Substitutions in a nanobody against Atg27

The target was the MRH domain of autophagy-related protein 27 (Atg27) from Candida glabrata.

Target sequence: LNCKNHNVLSNYNVANKDILLKNELDTPPSKTSEMWYLAPCEDGSRRQRPSECSSDDLMCAIRHVKVDGSDHLTQKLDVHKSAKYEVEEVESGGFDIRFLGVKWGSNTIDATLSYSCDTNLKTDELVTTIWNSEYVLIEMSGPSGCKR

Starting nanobody, numbered sequentially: QVQLVESGGGLVQPGGSLRLSCAASGFTSEEYARSSMGWFRQAPGQGLEAVAAISRNLGRTYYADSVKGRFTISRDNSKNTLYLQMNSLRAEDTAVYYCAANPIVSVESNYYKTYWGQGTLVTVSS

Predicted structure:
Amino acid sequence: LNCKNHNVLSNYNVANKDILLKNELDTPPSKTSEMWYLAPCEDGSRRQRPSECSSDDLMCAIRHVKVDGSDHLTQKLDVHKSAKYEVEEVESGGFDIRFLGVKWGSNTIDATLSYSCDTNLKTDELVTTIWNSEYVLIEMSGPSGCKR
Amino acid sequence: QVQLVESGGGLVQPGGSLRLSCAASGFTSEEYARSSMGWFRQAPGQGLEAVAAISRNLGRTYYADSVKGRFTISRDNSKNTLYLQMNSLRAEDTAVYYCAANPIVSVESNYYKTYWGQGTLVTVSS
């Protein structure tokens, strides 16, 4: 997204640095790890991302499952810079960016990146991820969701 | 260390209601301040589905489309207890329901860990 010129996003200081989030989940009998690379604004810097991610992605998420020492890529989310999107401010503060028709594993879904305001945080932090066969949500909390 | 204990599951008829509770303990002050909580469920033979989440502040809740308007997530910060009020229950809501918390483990590496309770079974049938 061109966050500086977007009529909603221009009211926020959306982080333009690539943020890596790592999340570990116990999924007996296995363990699941997630890596999220988040840079929704086009003028943002990108960190080096794993080869599973495309260089043109705004966002990339990869999920691995570890079973008995073997590590398997099970899901990938790629949000390409050309993805169609909708932006909506939320009543409680912050905004949602909904990316339309993206790939998540074998499915085509909508992916939502939600930002809530938290002025006590220096950078945005992961609140939760919610996903099923039709929908993915990544909720962040921090300064990006705070209106200017 | 973090422990989550769910309660309130059981057998209920379609159209009925249940209230699930999740008691959280073992948070450090930092872990508690940075934790958000949610409810997940797993039906037999299916994967884990996120049901509802509530942010660390009181400003945002999120619901799966399948439960919007029927389920309400809430928390009592004075008791470190998370609730799920489930109304208008349907057979497809039958599942083991898990409470989850996602504290940051390392601020420097943005490393989080999801902790789960043991689960509580909800069965919706006549």

Every structure and every effect on binding described here came from computation rather than measurement.

The first design put tyrosine in place of the binder's Arg34, asparagine in place of Tyr111 and isoleucine in place of Tyr112, and it greatly underperformed the start in silico. Arg34 had formed a salt bridge with target Glu125, while the two CDR3 tyrosines had lain along target residues Lys22 to Glu24. Losing that charge and aromatic surface may have mattered, but no reliable pose emerged. The start remained the current lead.

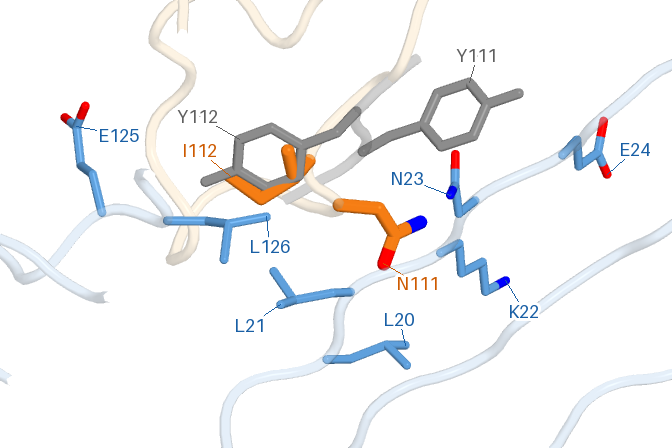
Isoleucine in place of Tyr112 and asparagine in place of Tyr111 near target Lys22 to Glu24, with old side chains gray, new ones orange and target residues blue. Only one of the repeated predictions is pictured each time, with dashes for its possible hydrogen bonds; the text follows the consensus of the predictions, so the two can differ.

Leucine in place of Ala53, in CDR2, was predicted to weaken binding slightly. The larger side chain packed against target Ile130, but binder Tyr62 lost its contact there, suggesting that one hydrophobic contact had merely displaced another.

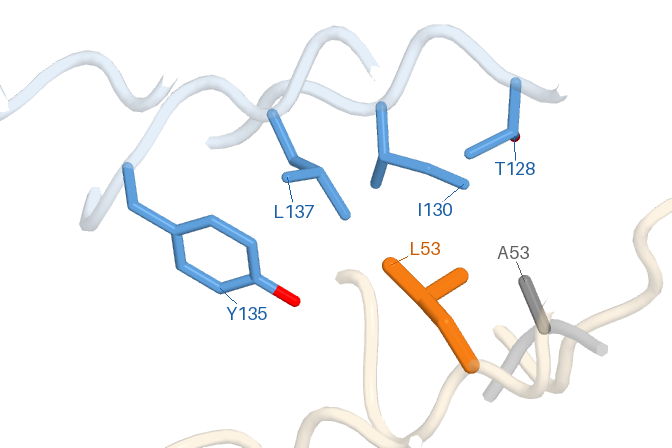
Leucine in place of Ala53, near target Thr128 and Ile130.

Phenylalanine in place of Tyr32, in CDR1, underperformed in silico. Tyr32 had made no stable contact with the target and the new pose was uncertain, so the contacts offered no explanation.

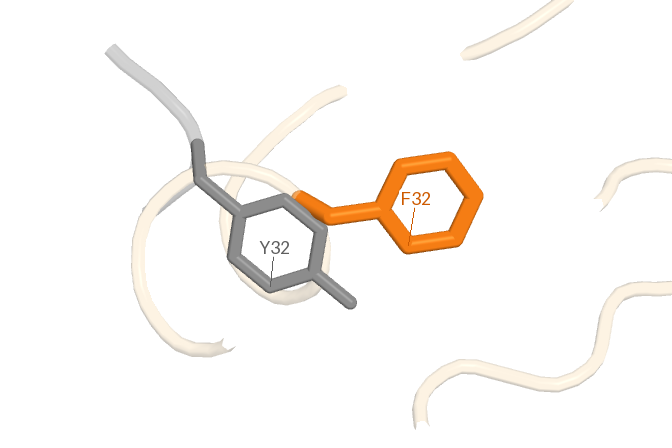
Phenylalanine in place of Tyr32, with the old binder laid onto the new pose and no target residue near enough to draw.

Isoleucine in place of Ser55, aspartate in place of Ser106 and glutamate in place of Ser109 left predicted binding about the same. Ile55 rested on target Val127 and Glu109 paired with target Lys22, while Asp106 found no steady partner. The added contacts brought no net gain, and the current lead stood.

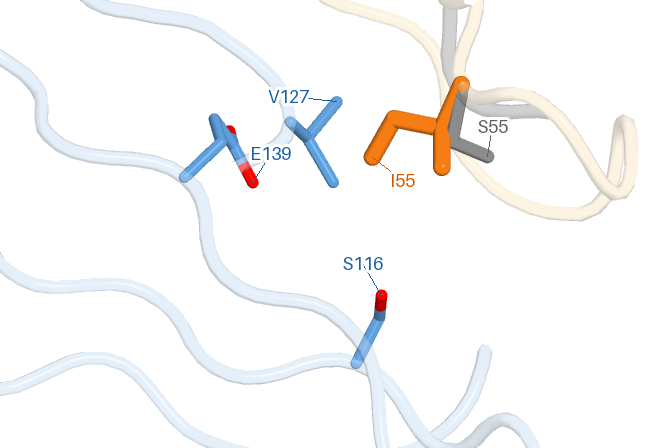
Isoleucine in place of Ser55, near target Val127 and Glu139.

A design with threonine in place of Ser55, glutamine in place of Asn102 and phenylalanine in place of Tyr112 far outperformed the start in silico and became the current lead. Thr55, with its extra methyl group, packed against target Val127 and Thr128. In CDR3, Asn102 had hydrogen-bonded to target Asn23, whereas the longer glutamine reached the backbone and side chain of target Thr129. Phe112 added packing against target Leu21, Lys22 and Trp36. No substitution could be credited alone.

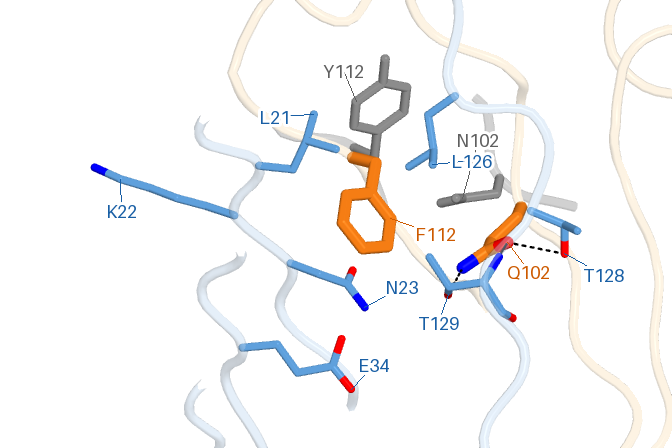
Phenylalanine in place of Tyr112 and glutamine in place of Asn102, near target Leu21, Leu126 and Thr129.

Phenylalanine in place of Ala53, glutamine in place of Phe112 and leucine in place of Thr114 were predicted to weaken binding greatly. Position 53 still touched target Ile130, but Gln112 lost the ring's contacts with target Lys22, Asn23 and Trp36, and Leu114 gave up hydrogen bonding to that same Asn23. A flexible amide probably suited this largely hydrophobic patch poorly.

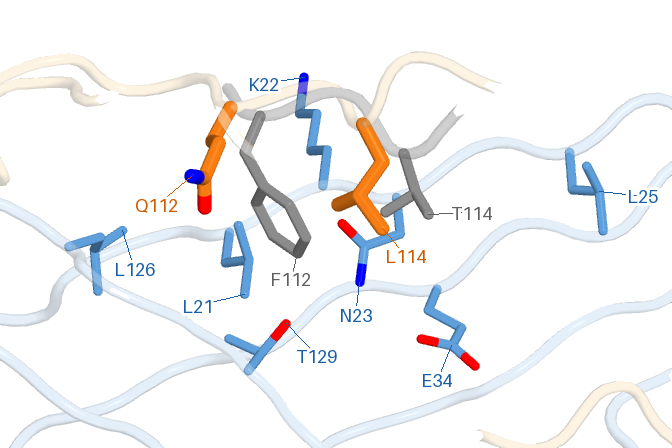
Glutamine in place of Phe112 and leucine in place of Thr114, near target Leu21, Asn23 and Leu126.

Restoring tyrosine in place of Phe112 made little difference in silico, and phenylalanine was kept. Tyrosine preserved the packing and added hydrogen bonds to target Glu34 and Trp36. Either ring apparently served, which suggested that the earlier gain owed more to Thr55, Gln102 or both.

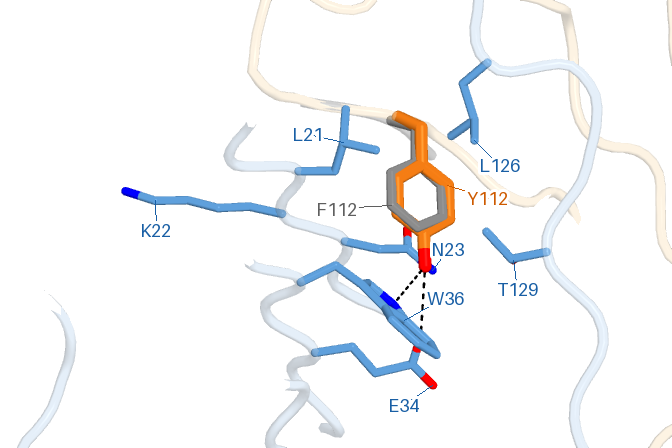
Tyrosine in place of Phe112, near target Glu34 and Trp36.

With valine in place of Ser106, in CDR3, the next design severely underperformed in silico. Serine had hydrogen-bonded to target Thr123, which a valine side chain cannot do, but without a dependable pose the cause stayed unclear.

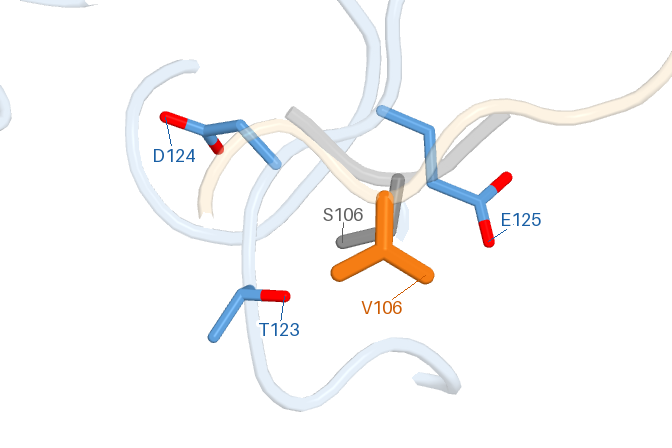
Valine in place of Ser106, near target Thr123 to Glu125.

Tryptophan in place of Ile104, histidine in place of Ser106 and arginine in place of Val107 were predicted to weaken binding sharply. Ile104 had touched target Glu125 and Val127, and Val107 had nestled among target Ile19, Asp124, Glu125 and Met140. The bulkier replacements may have crowded this stretch of CDR3, though the complex could not be modelled confidently.

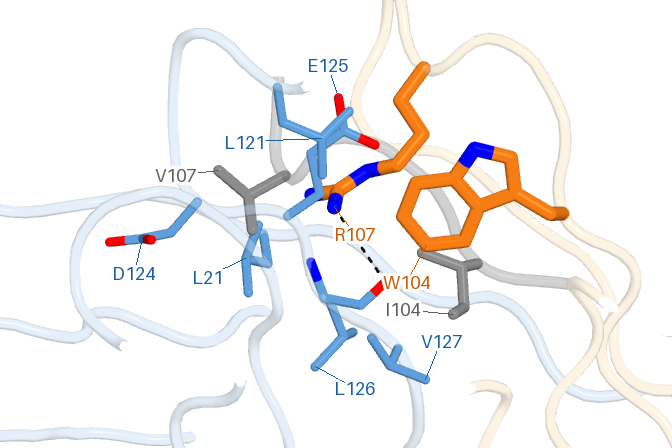
Arginine in place of Val107 and tryptophan in place of Ile104 near target Asp124 to Val127, with the old binder laid onto the new pose.

Combining glutamate in place of Arg34, tyrosine in place of Ser106 and aspartate in place of Tyr111 underperformed in silico by a wide margin. The original residues had contacted target Glu125, Thr123 and Lys22, respectively. Charge repulsion from Glu125 was one plausible cause, but there was no trustworthy pose in which to check it.

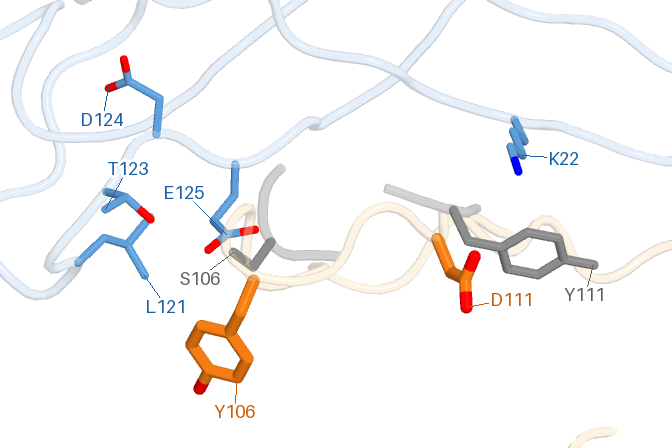
Tyrosine in place of Ser106 and aspartate in place of Tyr111, near target Thr123 and Lys22.

Valine in place of Ile104 was predicted to strengthen binding, and this design became the current lead. One carbon smaller, valine stayed against target Glu125 but no longer packed on target Val127. It may have let the loop settle more easily, although the contacts alone did not explain the gain.

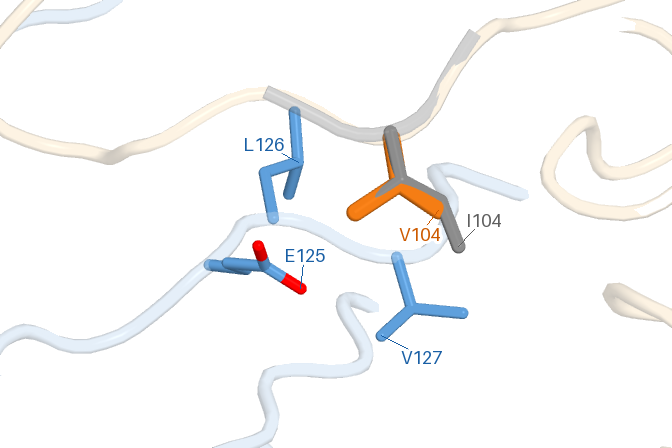
Valine in place of Ile104, near target Glu125 and Val127.

Tyrosine in place of Thr114 roughly matched the current lead in silico and was not carried forward. This CDR3 position exchanged hydrogen bonding with target Asn23 for bonding with target Thr129 and Trp131, apparently an even trade.

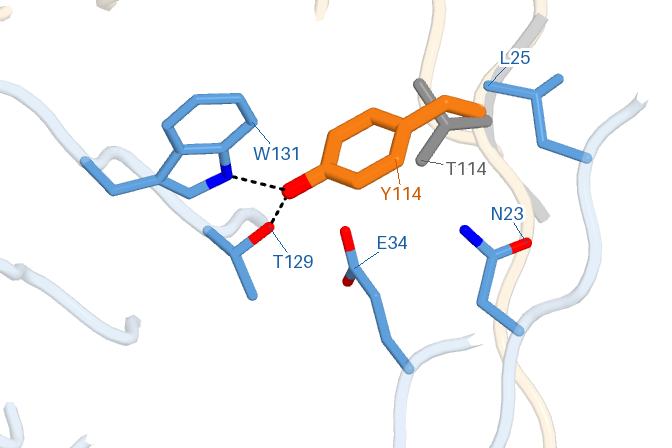
Tyrosine in place of Thr114, near target Asn23, Thr129 and Trp131.

With leucine in place of Ser36, serine in place of Val107 and glutamine in place of Phe112, binding was predicted to weaken greatly. Ser36 had hydrogen-bonded to the backbone of target Val127, and the other two had supplied hydrophobic packing. Making those two polar was probably costly, but the pose was unreliable and the effects could not be separated.

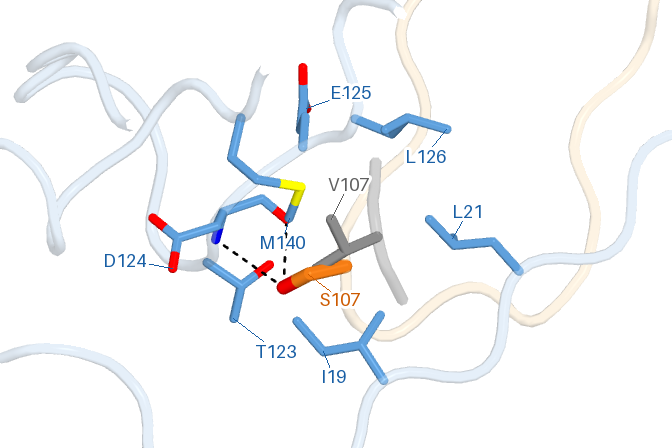
Serine in place of Val107, near target Ile19, Asp124 and Met140.

Valine in place of Ala53, leucine in place of Arg56 and arginine in place of Gln102 together underperformed in silico. Val53 still touched target Ile130, and Arg102 still bonded to target Thr129 but lost the adjacent Thr128. Leu56 kept none of arginine's contacts with the target: a salt bridge to Glu125, packing on Val127 and a hydrogen bond to Ser141. That loss in CDR2 plausibly contributed.

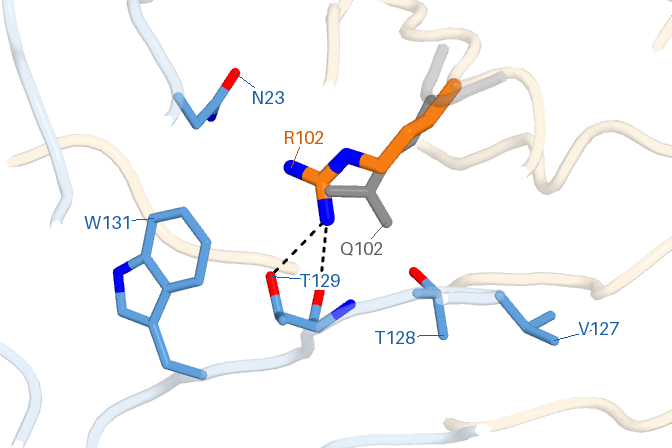
Arginine in place of Gln102, near target Thr128 and Thr129.

Glycine in place of Asn57, threonine in place of Val105 and proline in place of Ser106 outperformed the current lead in silico, and all three were carried forward. Position 57 had no stable target contact before or after, and Thr105 kept the backbone hydrogen bond to target Leu126. Pro106 only grazed target Asp124 and Glu125 and lost the bond to target Thr123, so losing that bond was unlikely by itself to explain the earlier Val106 result. The contacts did not clearly account for the gain, which might have reflected loop shape.

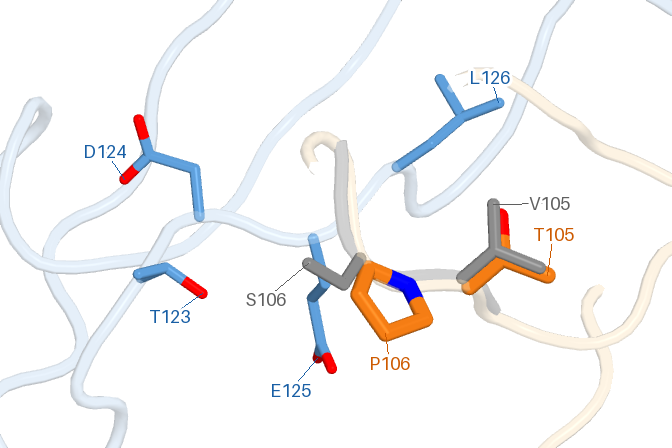
Threonine in place of Val105 and proline in place of Ser106, near target Thr123 to Leu126.

Valine in place of Thr105, aspartate in place of Pro106 and glycine in place of Asn110 were predicted to weaken binding. Val105 added packing on target Leu126 and Asp106 bonded to target Thr123, but Gly110 lost the hydrogen bond to the backbone of target Leu20, and binder Arg56 lost its salt bridge. Removing proline while adding glycine may also have loosened CDR3.

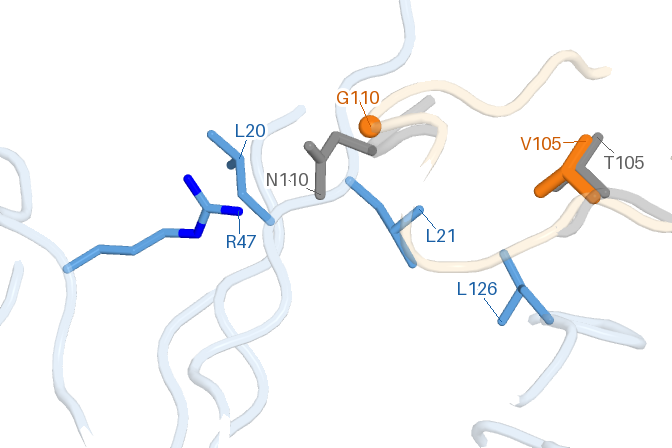
Glycine in place of Asn110 and valine in place of Thr105, near target Leu20 and Leu126.

The best design overall was therefore the one carrying Thr55, Gly57, Gln102, Val104, Thr105, Pro106 and Phe112. It far outperformed the start in silico and had a confidently modelled interface.

Its sequence: QVQLVESGGGLVQPGGSLRLSCAASGFTSEEYARSSMGWFRQAPGQGLEAVAAITRGLGRTYYADSVKGRFTISRDNSKNTLYLQMNSLRAEDTAVYYCAAQPVTPVESNYFKTYWGQGTLVTVSS

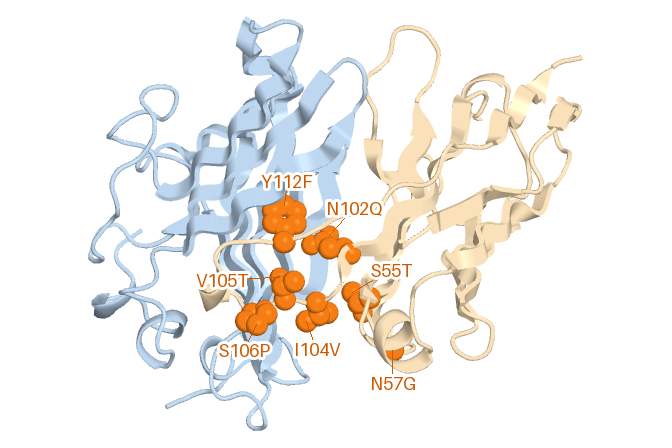
The whole final complex, with the target pale blue, the binder pale orange and side chains that differ from the start as orange spheres.

The predictions favored a binder whose CDR3 backbone paired with target Lys22, Asp124 and Leu126. Along that loop, they favored an aromatic ring at 112 against target Leu21, Trp36 and Leu126, a compact hydrophobic residue at 107 against target Ile19 and Met140, and valine over isoleucine at 104. Glutamine at 102, threonine at 55 and 105, glycine at 57 and proline at 106 were supported only in combinations. Binder Arg34 and Arg56 supplied positive charge beside target Glu125, while binder Ala53, Tyr62 and hydrophobic framework residues covered target Ile130 and Trp131.

The predictions disfavored phenylalanine at binder position 32 and valine at 106, and gave no reason to enlarge Ala53. On the less certain evidence of combined substitutions, they also argued against removing either arginine, putting glutamine at 112 or a polar residue at 107, and adding bulk across 104 to 107.